The target, a peptidase A2 domain-containing protein from Alphaproteobacteria (possibly just one domain of it): MRALTVLFAIVLSGCASQVLNSYVGKPVTEAMLDYGAPSNVIDLEDGRRAYQWTIHDTGTVAVPTTSTATVYGAGGTATAFGQSTSYVPYSETCVYTLTASQQGKAWIVDGFRKPRLACE

The starting binder, a 116-residue nanobody: QVQLQESGGGLVQAGGSLRLSCVASGRISDDYIMVWFRQAPGKERKFVAAIHRSRIKYAESVKGRFTISRDNAKNTVHLQMNSLKPEDTAVYYCHSVNSITLDAYWGKGTQVTVSS

This is the structural model for those sequences.
């Protein structure tokens, strides 16, 4: 009875997973209040629904680049080092999913899919 | 089909106030969730505030400064923006979602610029 309280998953799931989990037990309209219309709604074979929001995260990432060159001279060879920065476009598509069951006229969130780690 | 039109944007100094309005061309019933979003240059659209029936939500960055309200008789949603900051500079969009049919509509946006 006492040993169970030791580890409360100190590692909370990523920030997005915590937010998704916070909707469990609430009407899915709570998420629509926060995020607007879902991008997709899928009727599941077990009578539940999946509500999805798609977010495009774009930007650039600075990538340091190290180069070497061999320098030739009267005394022999030497190695030269150079460094520069490249800016690489970064595009990420993140899908956030809540599952819900119907209770009367309302759809109540009963779960979520853990998003990809890059989308946390 | 619902068409949404925002108004009330403009240029204002930091600490000032603006009142945005969103007028719908069709009747907005209590089943519609009305949302304000904003988009700063080069950024994704971000949630600001929403109202559905008696439920109201605000983004943490605007709580205590912004107030959303709804006038169903006039098919209008307002966003009162007080204590404006330069980081509030954005195009503000009105968005509606029918909570039953999931039909959704966007307005064309209104520019808000807050100068130092």

Residues are numbered sequentially along each chain, without an antibody scheme. The site on the target comprised helical residues Thr29, Glu30 and Met32 through Tyr35, loop residues Gly36 through Pro38 and Lys105, and strand residues Val41, Arg49, Tyr51 and Trp107. All complexes here were modelled and all binding outcomes predicted, with nothing measured. The starting nanobody, which could not be placed reliably on the target, served as the first working design.

Mutating the binder's arginine 55 to serine (CDR2) and leucine 102 to aspartate (CDR3) was predicted to make recognition of the target deteriorate. The pair shifted the charge toward negative, but neither version docked convincingly, so no contacts explained the drop.

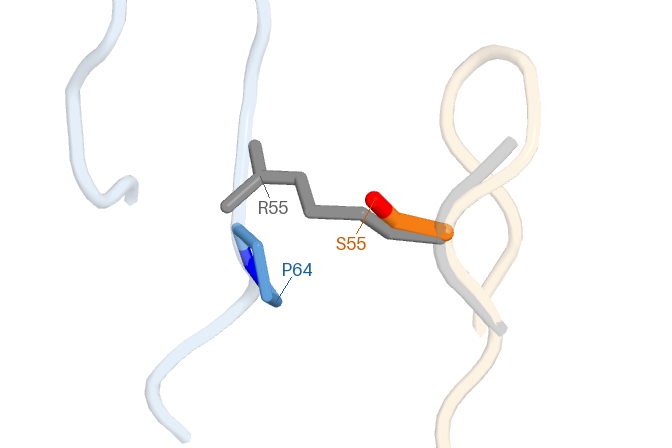
Arginine 55 to serine near target Pro64, with the old binder laid onto the new pose, the old side chain gray, the new one orange and the target blue. Each close-up shows one of several predicted models, with close polar atoms joined by dashes; the discussion ignores those that don't recur across predictions.

When valine 97 to serine and leucine 102 to asparagine were introduced, the modelled complex was weaker. Two hydrophobic CDR3 side chains had become polar, and the binding position remained uncertain.

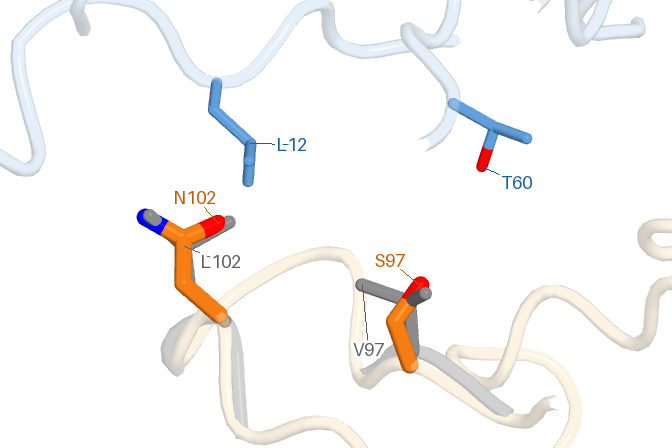
Valine 97 to serine and leucine 102 to asparagine with target Leu12 and Thr60, the old binder laid onto the new pose.

Isoleucine 33 to glycine (CDR1) and isoleucine 51 to phenylalanine (CDR2) were evaluated together, and the predicted effect was unfavorable. One side chain vanished and another grew, with no dependable interface to show why that mattered.

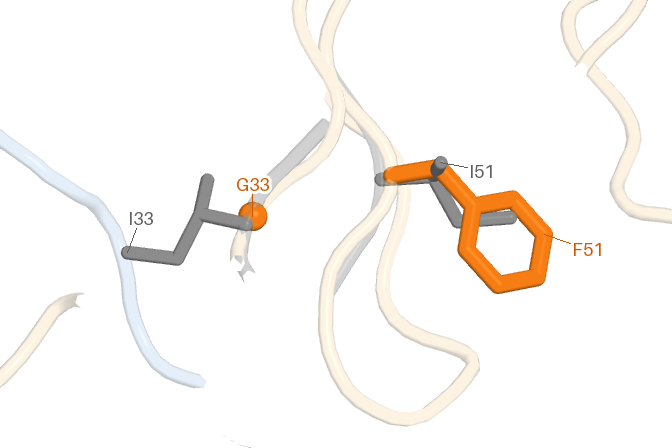
Isoleucine 33 to glycine and isoleucine 51 to phenylalanine, the old binder laid onto the new pose, with no target residue close enough to draw.

In the presence of isoleucine 33 to leucine, histidine 52 to glutamine, histidine 95 to tyrosine and leucine 102 to isoleucine, modelled binding appeared diminished. These changes across all three CDRs again gave no trustworthy contacts, and the starting sequence remained the working design.

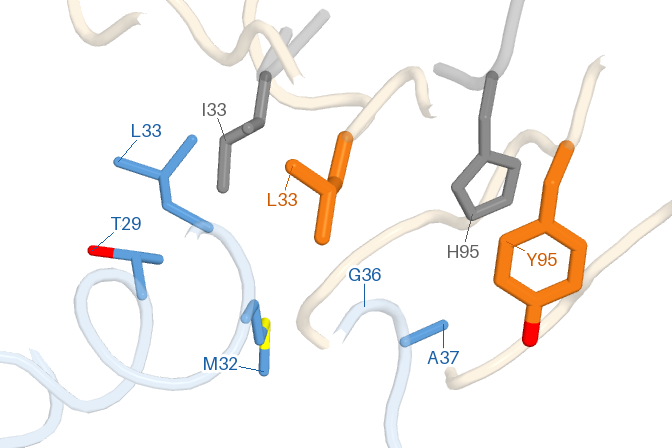
Isoleucine 33 to leucine and histidine 95 to tyrosine with target Thr29, Met32, Leu33, Gly36 and Ala37.

For isoleucine 33 to valine, arginine 55 to lysine, lysine 57 to arginine and leucine 102 to alanine, the computed verdict was strongly favorable. A well-defined complex emerged. The binder's Val33 nestled against target Thr29, Met32 and Leu33, and its Ala102 met target Val41. In CDR2, Lys55 formed a salt bridge with target Glu30, while Arg57 bridged both Glu30 and Asp34.

Both basic side chains also lay against target Leu33. Their long carbon stems and charged tips plausibly suited a helix that carried acidic and hydrophobic residues side by side. No single mutation could be credited, and all four entered the working design.

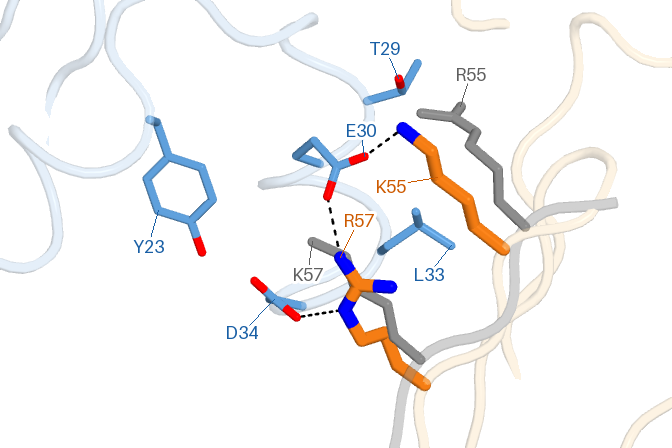
Lysine 57 to arginine and arginine 55 to lysine with target Tyr23, Thr29, Glu30, Leu33 and Asp34.

Predicted affinity following lysine 55 to arginine, isoleucine 56 to threonine, isoleucine 100 to arginine and alanine 102 to leucine turned out far lower. The binder no longer docked reliably. Its Ile56 had made no lasting contact, but Ile100 had rested against target Lys105 and made a backbone hydrogen bond to Arg49. An arginine there may have been repelled by those two positive residues, and Leu102 may have crowded target Val41.

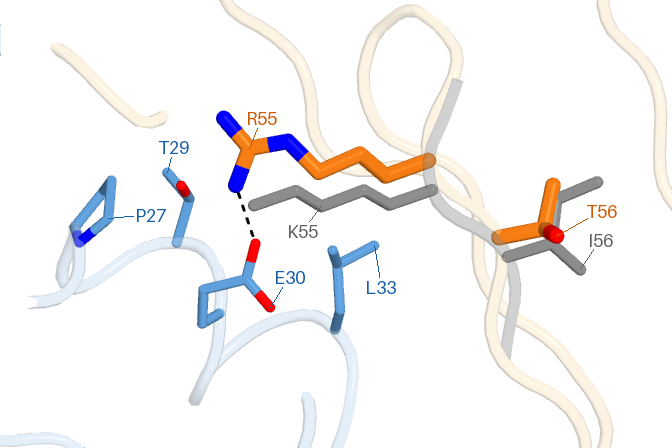
Lysine 55 to arginine and isoleucine 56 to threonine with target Pro27, Thr29, Glu30 and Leu33.

With arginine 57 to lysine and alanine 102 to glycine, recognition was expected to deteriorate sharply. The defined binding mode was lost. Lysine kept the charge but lacked the broad guanidinium group that had spanned target Glu30 and Asp34, while glycine removed the methyl that had met target Val41. Either loss could have been responsible.

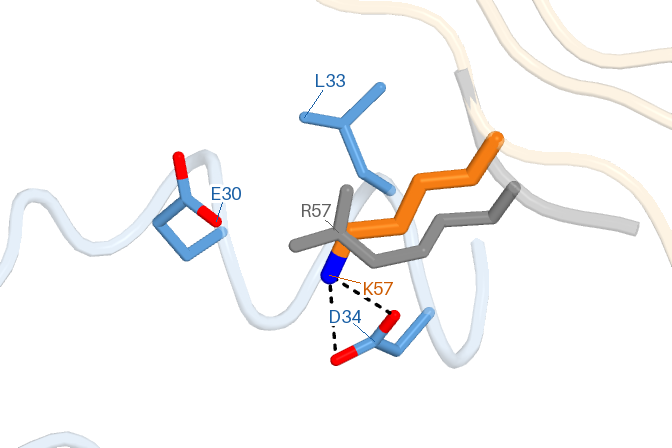
Arginine 57 to lysine with target Glu30, Leu33 and Asp34.

When alanine 50 to methionine and alanine 102 to tyrosine were introduced, the modelled complex was much weaker. The two alanines had touched target Leu33 and Val41, respectively. Larger side chains probably lacked room in one or both spots, though the variant's placement was too uncertain to confirm this.

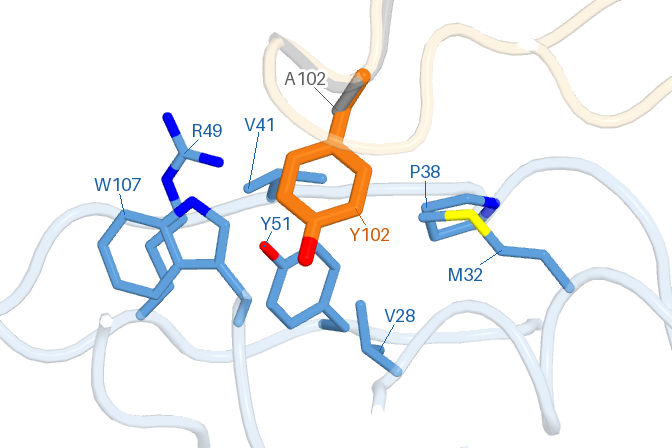
Alanine 102 to tyrosine, laid onto the earlier design's pose, among target residues including Met32, Pro38, Val41 and Tyr51.

Valine 33 to isoleucine and lysine 55 to arginine, both reversions, received an unfavorable prediction. The binder still docked. Its Arg55 kept the contacts with target Glu30 and Leu33 and added a hydrogen bond to Thr29. Its Ile33, however, reached only Thr29 and Met32, losing target Leu33, and the binder's Val97 lost contact with Met32. The extra carbon at position 33 may have disturbed a snug fit, outweighing the new hydrogen bond.

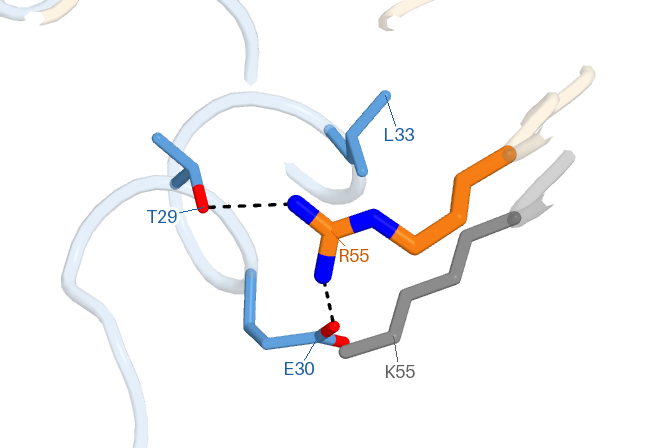
Lysine 55 to arginine with target Thr29, Glu30 and Leu33.

In the presence of valine 33 to proline and arginine 57 to tryptophan, predicted binding appeared greatly diminished. No credible complex remained. Tryptophan could not replace the salt bridges to target Glu30 and Asp34, and proline may have distorted the backbone where valine had met the helix.

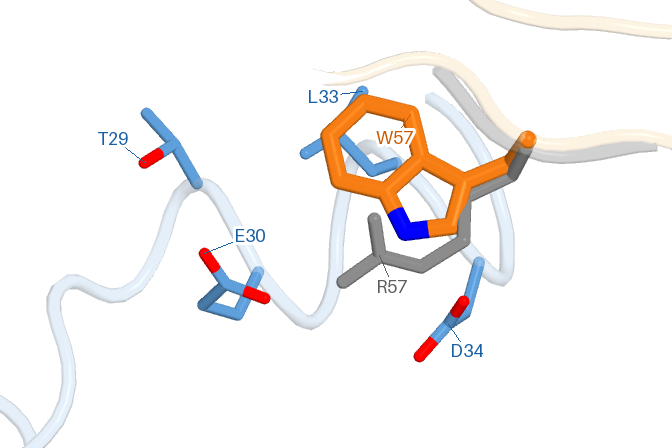
Arginine 57 to tryptophan, laid onto the earlier design's pose, with target Thr29, Glu30, Leu33 and Asp34.

For aspartate 31 to glutamate, valine 33 to alanine, serine 99 to leucine and isoleucine 100 to lysine, the computed verdict was strongly unfavorable. Docking became unreliable. The binder's Asp31 had only grazed target Lys105, and its Ser99 had brushed Thr29, Met32 and Trp107. Leucine may have been too bulky there, Ala33 too small to cover the helix, or Lys100 repelled by target Arg49 and Lys105.

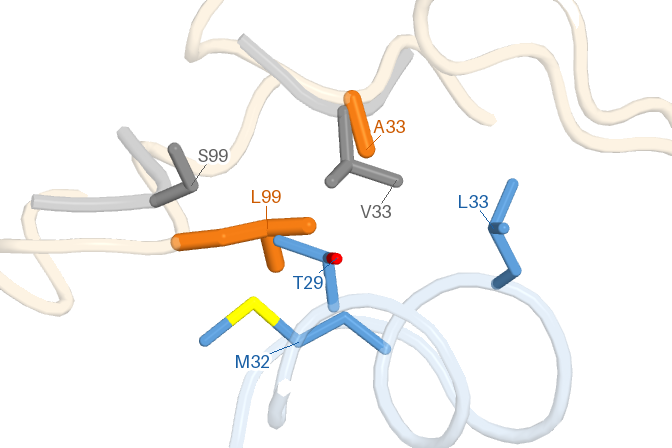
Valine 33 to alanine and serine 99 to leucine, laid onto the earlier design's pose, with target Thr29, Met32 and Leu33.

Predicted affinity following aspartate 31 to tryptophan and histidine 52 to phenylalanine turned out higher. In place of a marginal contact with target Lys105, the binder's Trp31 lay against both Lys105 and Ala106. Its Phe52 touched target Thr29 and Leu33 as histidine had, but the more hydrophobic ring may have suited them better. Both mutations joined the working design.

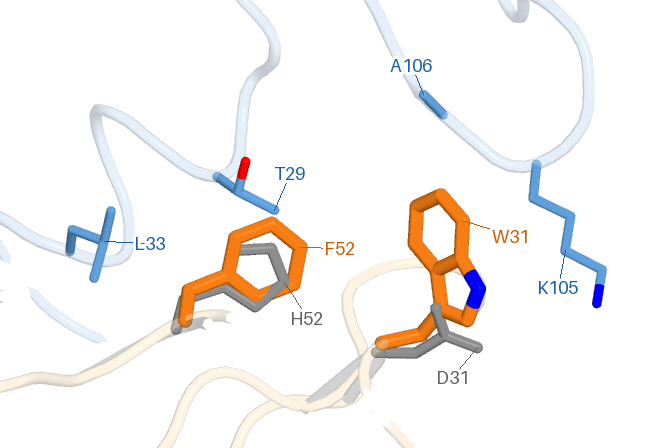
Histidine 52 to phenylalanine and aspartate 31 to tryptophan with target Thr29, Leu33, Lys105 and Ala106.

With alanine 50 to glutamate and arginine 57 to tyrosine, recognition was expected to deteriorate severely. The binder lost its settled position. The pair removed Arg57's salt bridges and put a larger, negative side chain where alanine had touched target Leu33, probably a poor match for this acidic, partly hydrophobic helix.

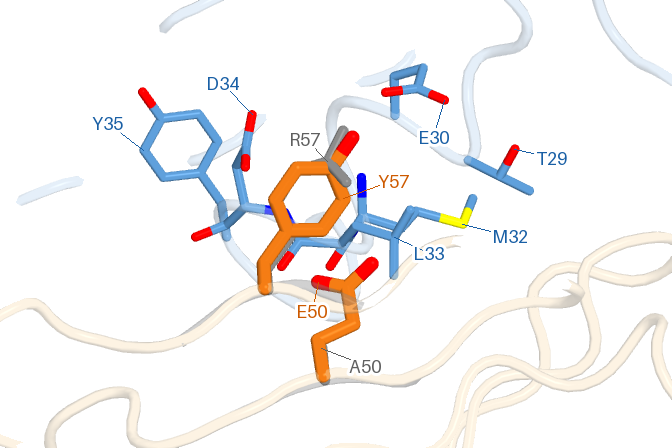
Arginine 57 to tyrosine and alanine 50 to glutamate, laid onto the earlier design's pose, with target residues including Glu30, Leu33 and Asp34.

When tryptophan 31 to aspartate, phenylalanine 52 to arginine, lysine 55 to aspartate and arginine 57 to tyrosine were introduced, the modelled complex was far weaker. Its geometry was no longer dependable. Both positive partners of target Glu30 were gone, one replaced by a negative charge likely to repel it, and the ring against target Thr29 and Leu33 was gone too.

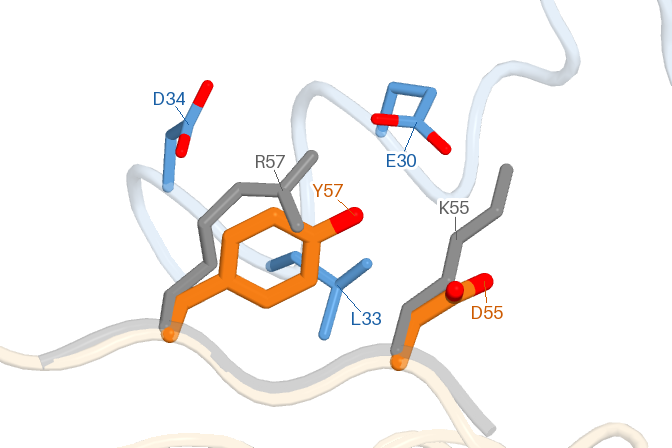
Arginine 57 to tyrosine and lysine 55 to aspartate, laid onto the earlier design's pose, with target Glu30, Leu33 and Asp34.

Tryptophan 31 to aspartate, phenylalanine 52 to arginine, isoleucine 100 to arginine and alanine 102 to leucine were evaluated together, and the prediction was strongly unfavorable. The binder's Lys55 and Arg57 were intact, yet docking was again uncertain. They apparently could not compensate for some combination of charge at 52, charge near target Arg49 and Lys105, and bulk beside target Val41.

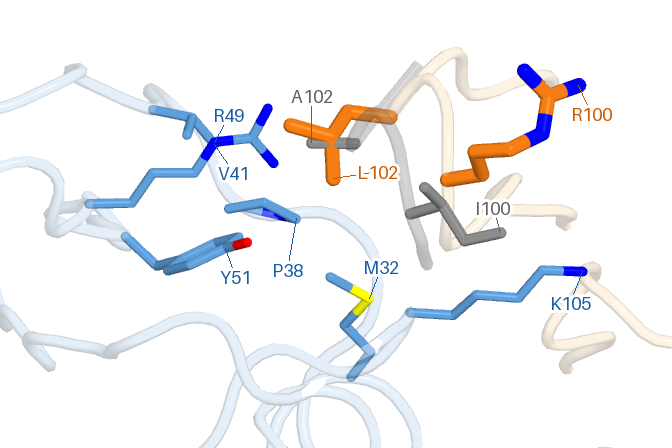
Alanine 102 to leucine and isoleucine 100 to arginine with target residues including Val41, Arg49 and Lys105.

In the presence of tryptophan 31 to aspartate and arginine 53 to glutamate, modelled binding appeared enhanced. The binder's Asp31 gave up tryptophan's contact with target Lys105 and Ala106 for a salt bridge with Lys105. Position 53 had no steady contact before or after, so any contribution from it was indirect and unexplained. Both mutations were kept. The result suggested that Trp31 had been dispensable, and that Asp31 was unlikely to have caused the two preceding drops.

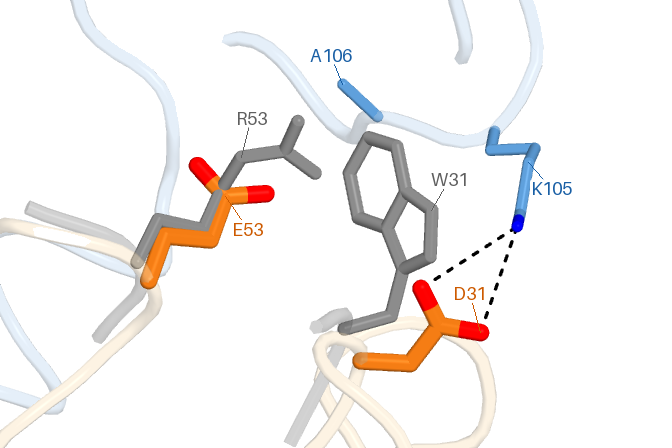
Tryptophan 31 to aspartate and arginine 53 to glutamate with target Lys105 and Ala106.

For arginine 57 to lysine and serine 99 to threonine, the computed verdict was strongly unfavorable. The binder still docked, and its Lys57 kept target Leu33 and the salt bridge to Asp34 but lost the one to Glu30. Its Thr99 pressed against target Thr29, where serine had only skimmed Thr29 and Trp107. The missing bridge was a likely cause, though crowding by threonine could not be excluded.

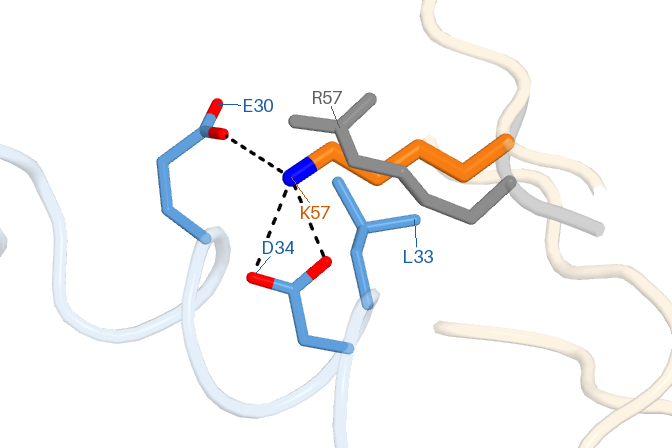
Arginine 57 to lysine with target Glu30, Leu33 and Asp34.

The best design overall was the one that gained Glu53 and regained Asp31: QVQLQESGGGLVQAGGSLRLSCVASGRISDDYVMVWFRQAPGKERKFVAAIFESKIRYAESVKGRFTISRDNAKNTVHLQMNSLKPEDTAVYYCHSVNSITADAYWGKGTQVTVSS

It also carried Val33, Phe52, Lys55, Arg57 and Ala102. Its interface was modelled with confidence, and it was predicted to bind far better than the start.

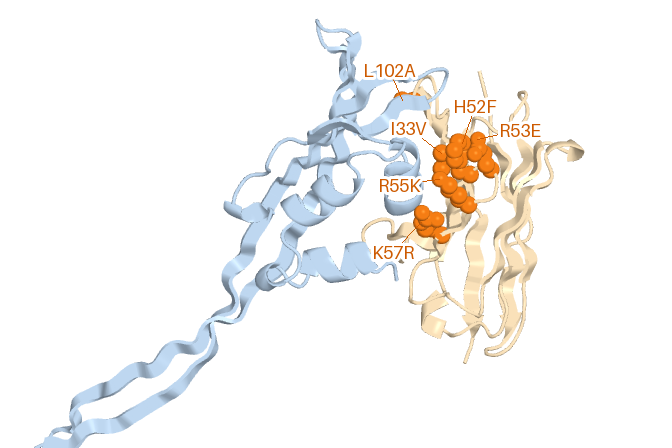
The whole final complex, with the target pale blue, the binder pale orange and side chains differing from the start as orange spheres.

The predictions favored a binder that matched both the charge and the shape of the target's helix. Binder Lys55 and Arg57 paired with target Glu30 and Asp34, and every design that replaced Arg57 fared far worse, although always alongside other mutations. Around target Thr29, Met32 and Leu33, the preference was for closely fitting nonpolar side chains: binder Val33, Ala50, Phe52 and Val97. Binder Phe37 met target Gly36, and His95 hydrogen-bonded to the backbone of target Ala37. Beyond the helix, the models favored a small alanine at 102 against target Val41, an uncharged isoleucine at 100 by target Arg49 and Lys105, and an aspartate at 31 to pair with Lys105.

The changes to avoid, as far as these combined mutations could show, were added bulk at binder positions 50, 99 and 102, glycine at 102, departures from valine at 33, acidic residues facing the helix, and positive charge at 52 or 100.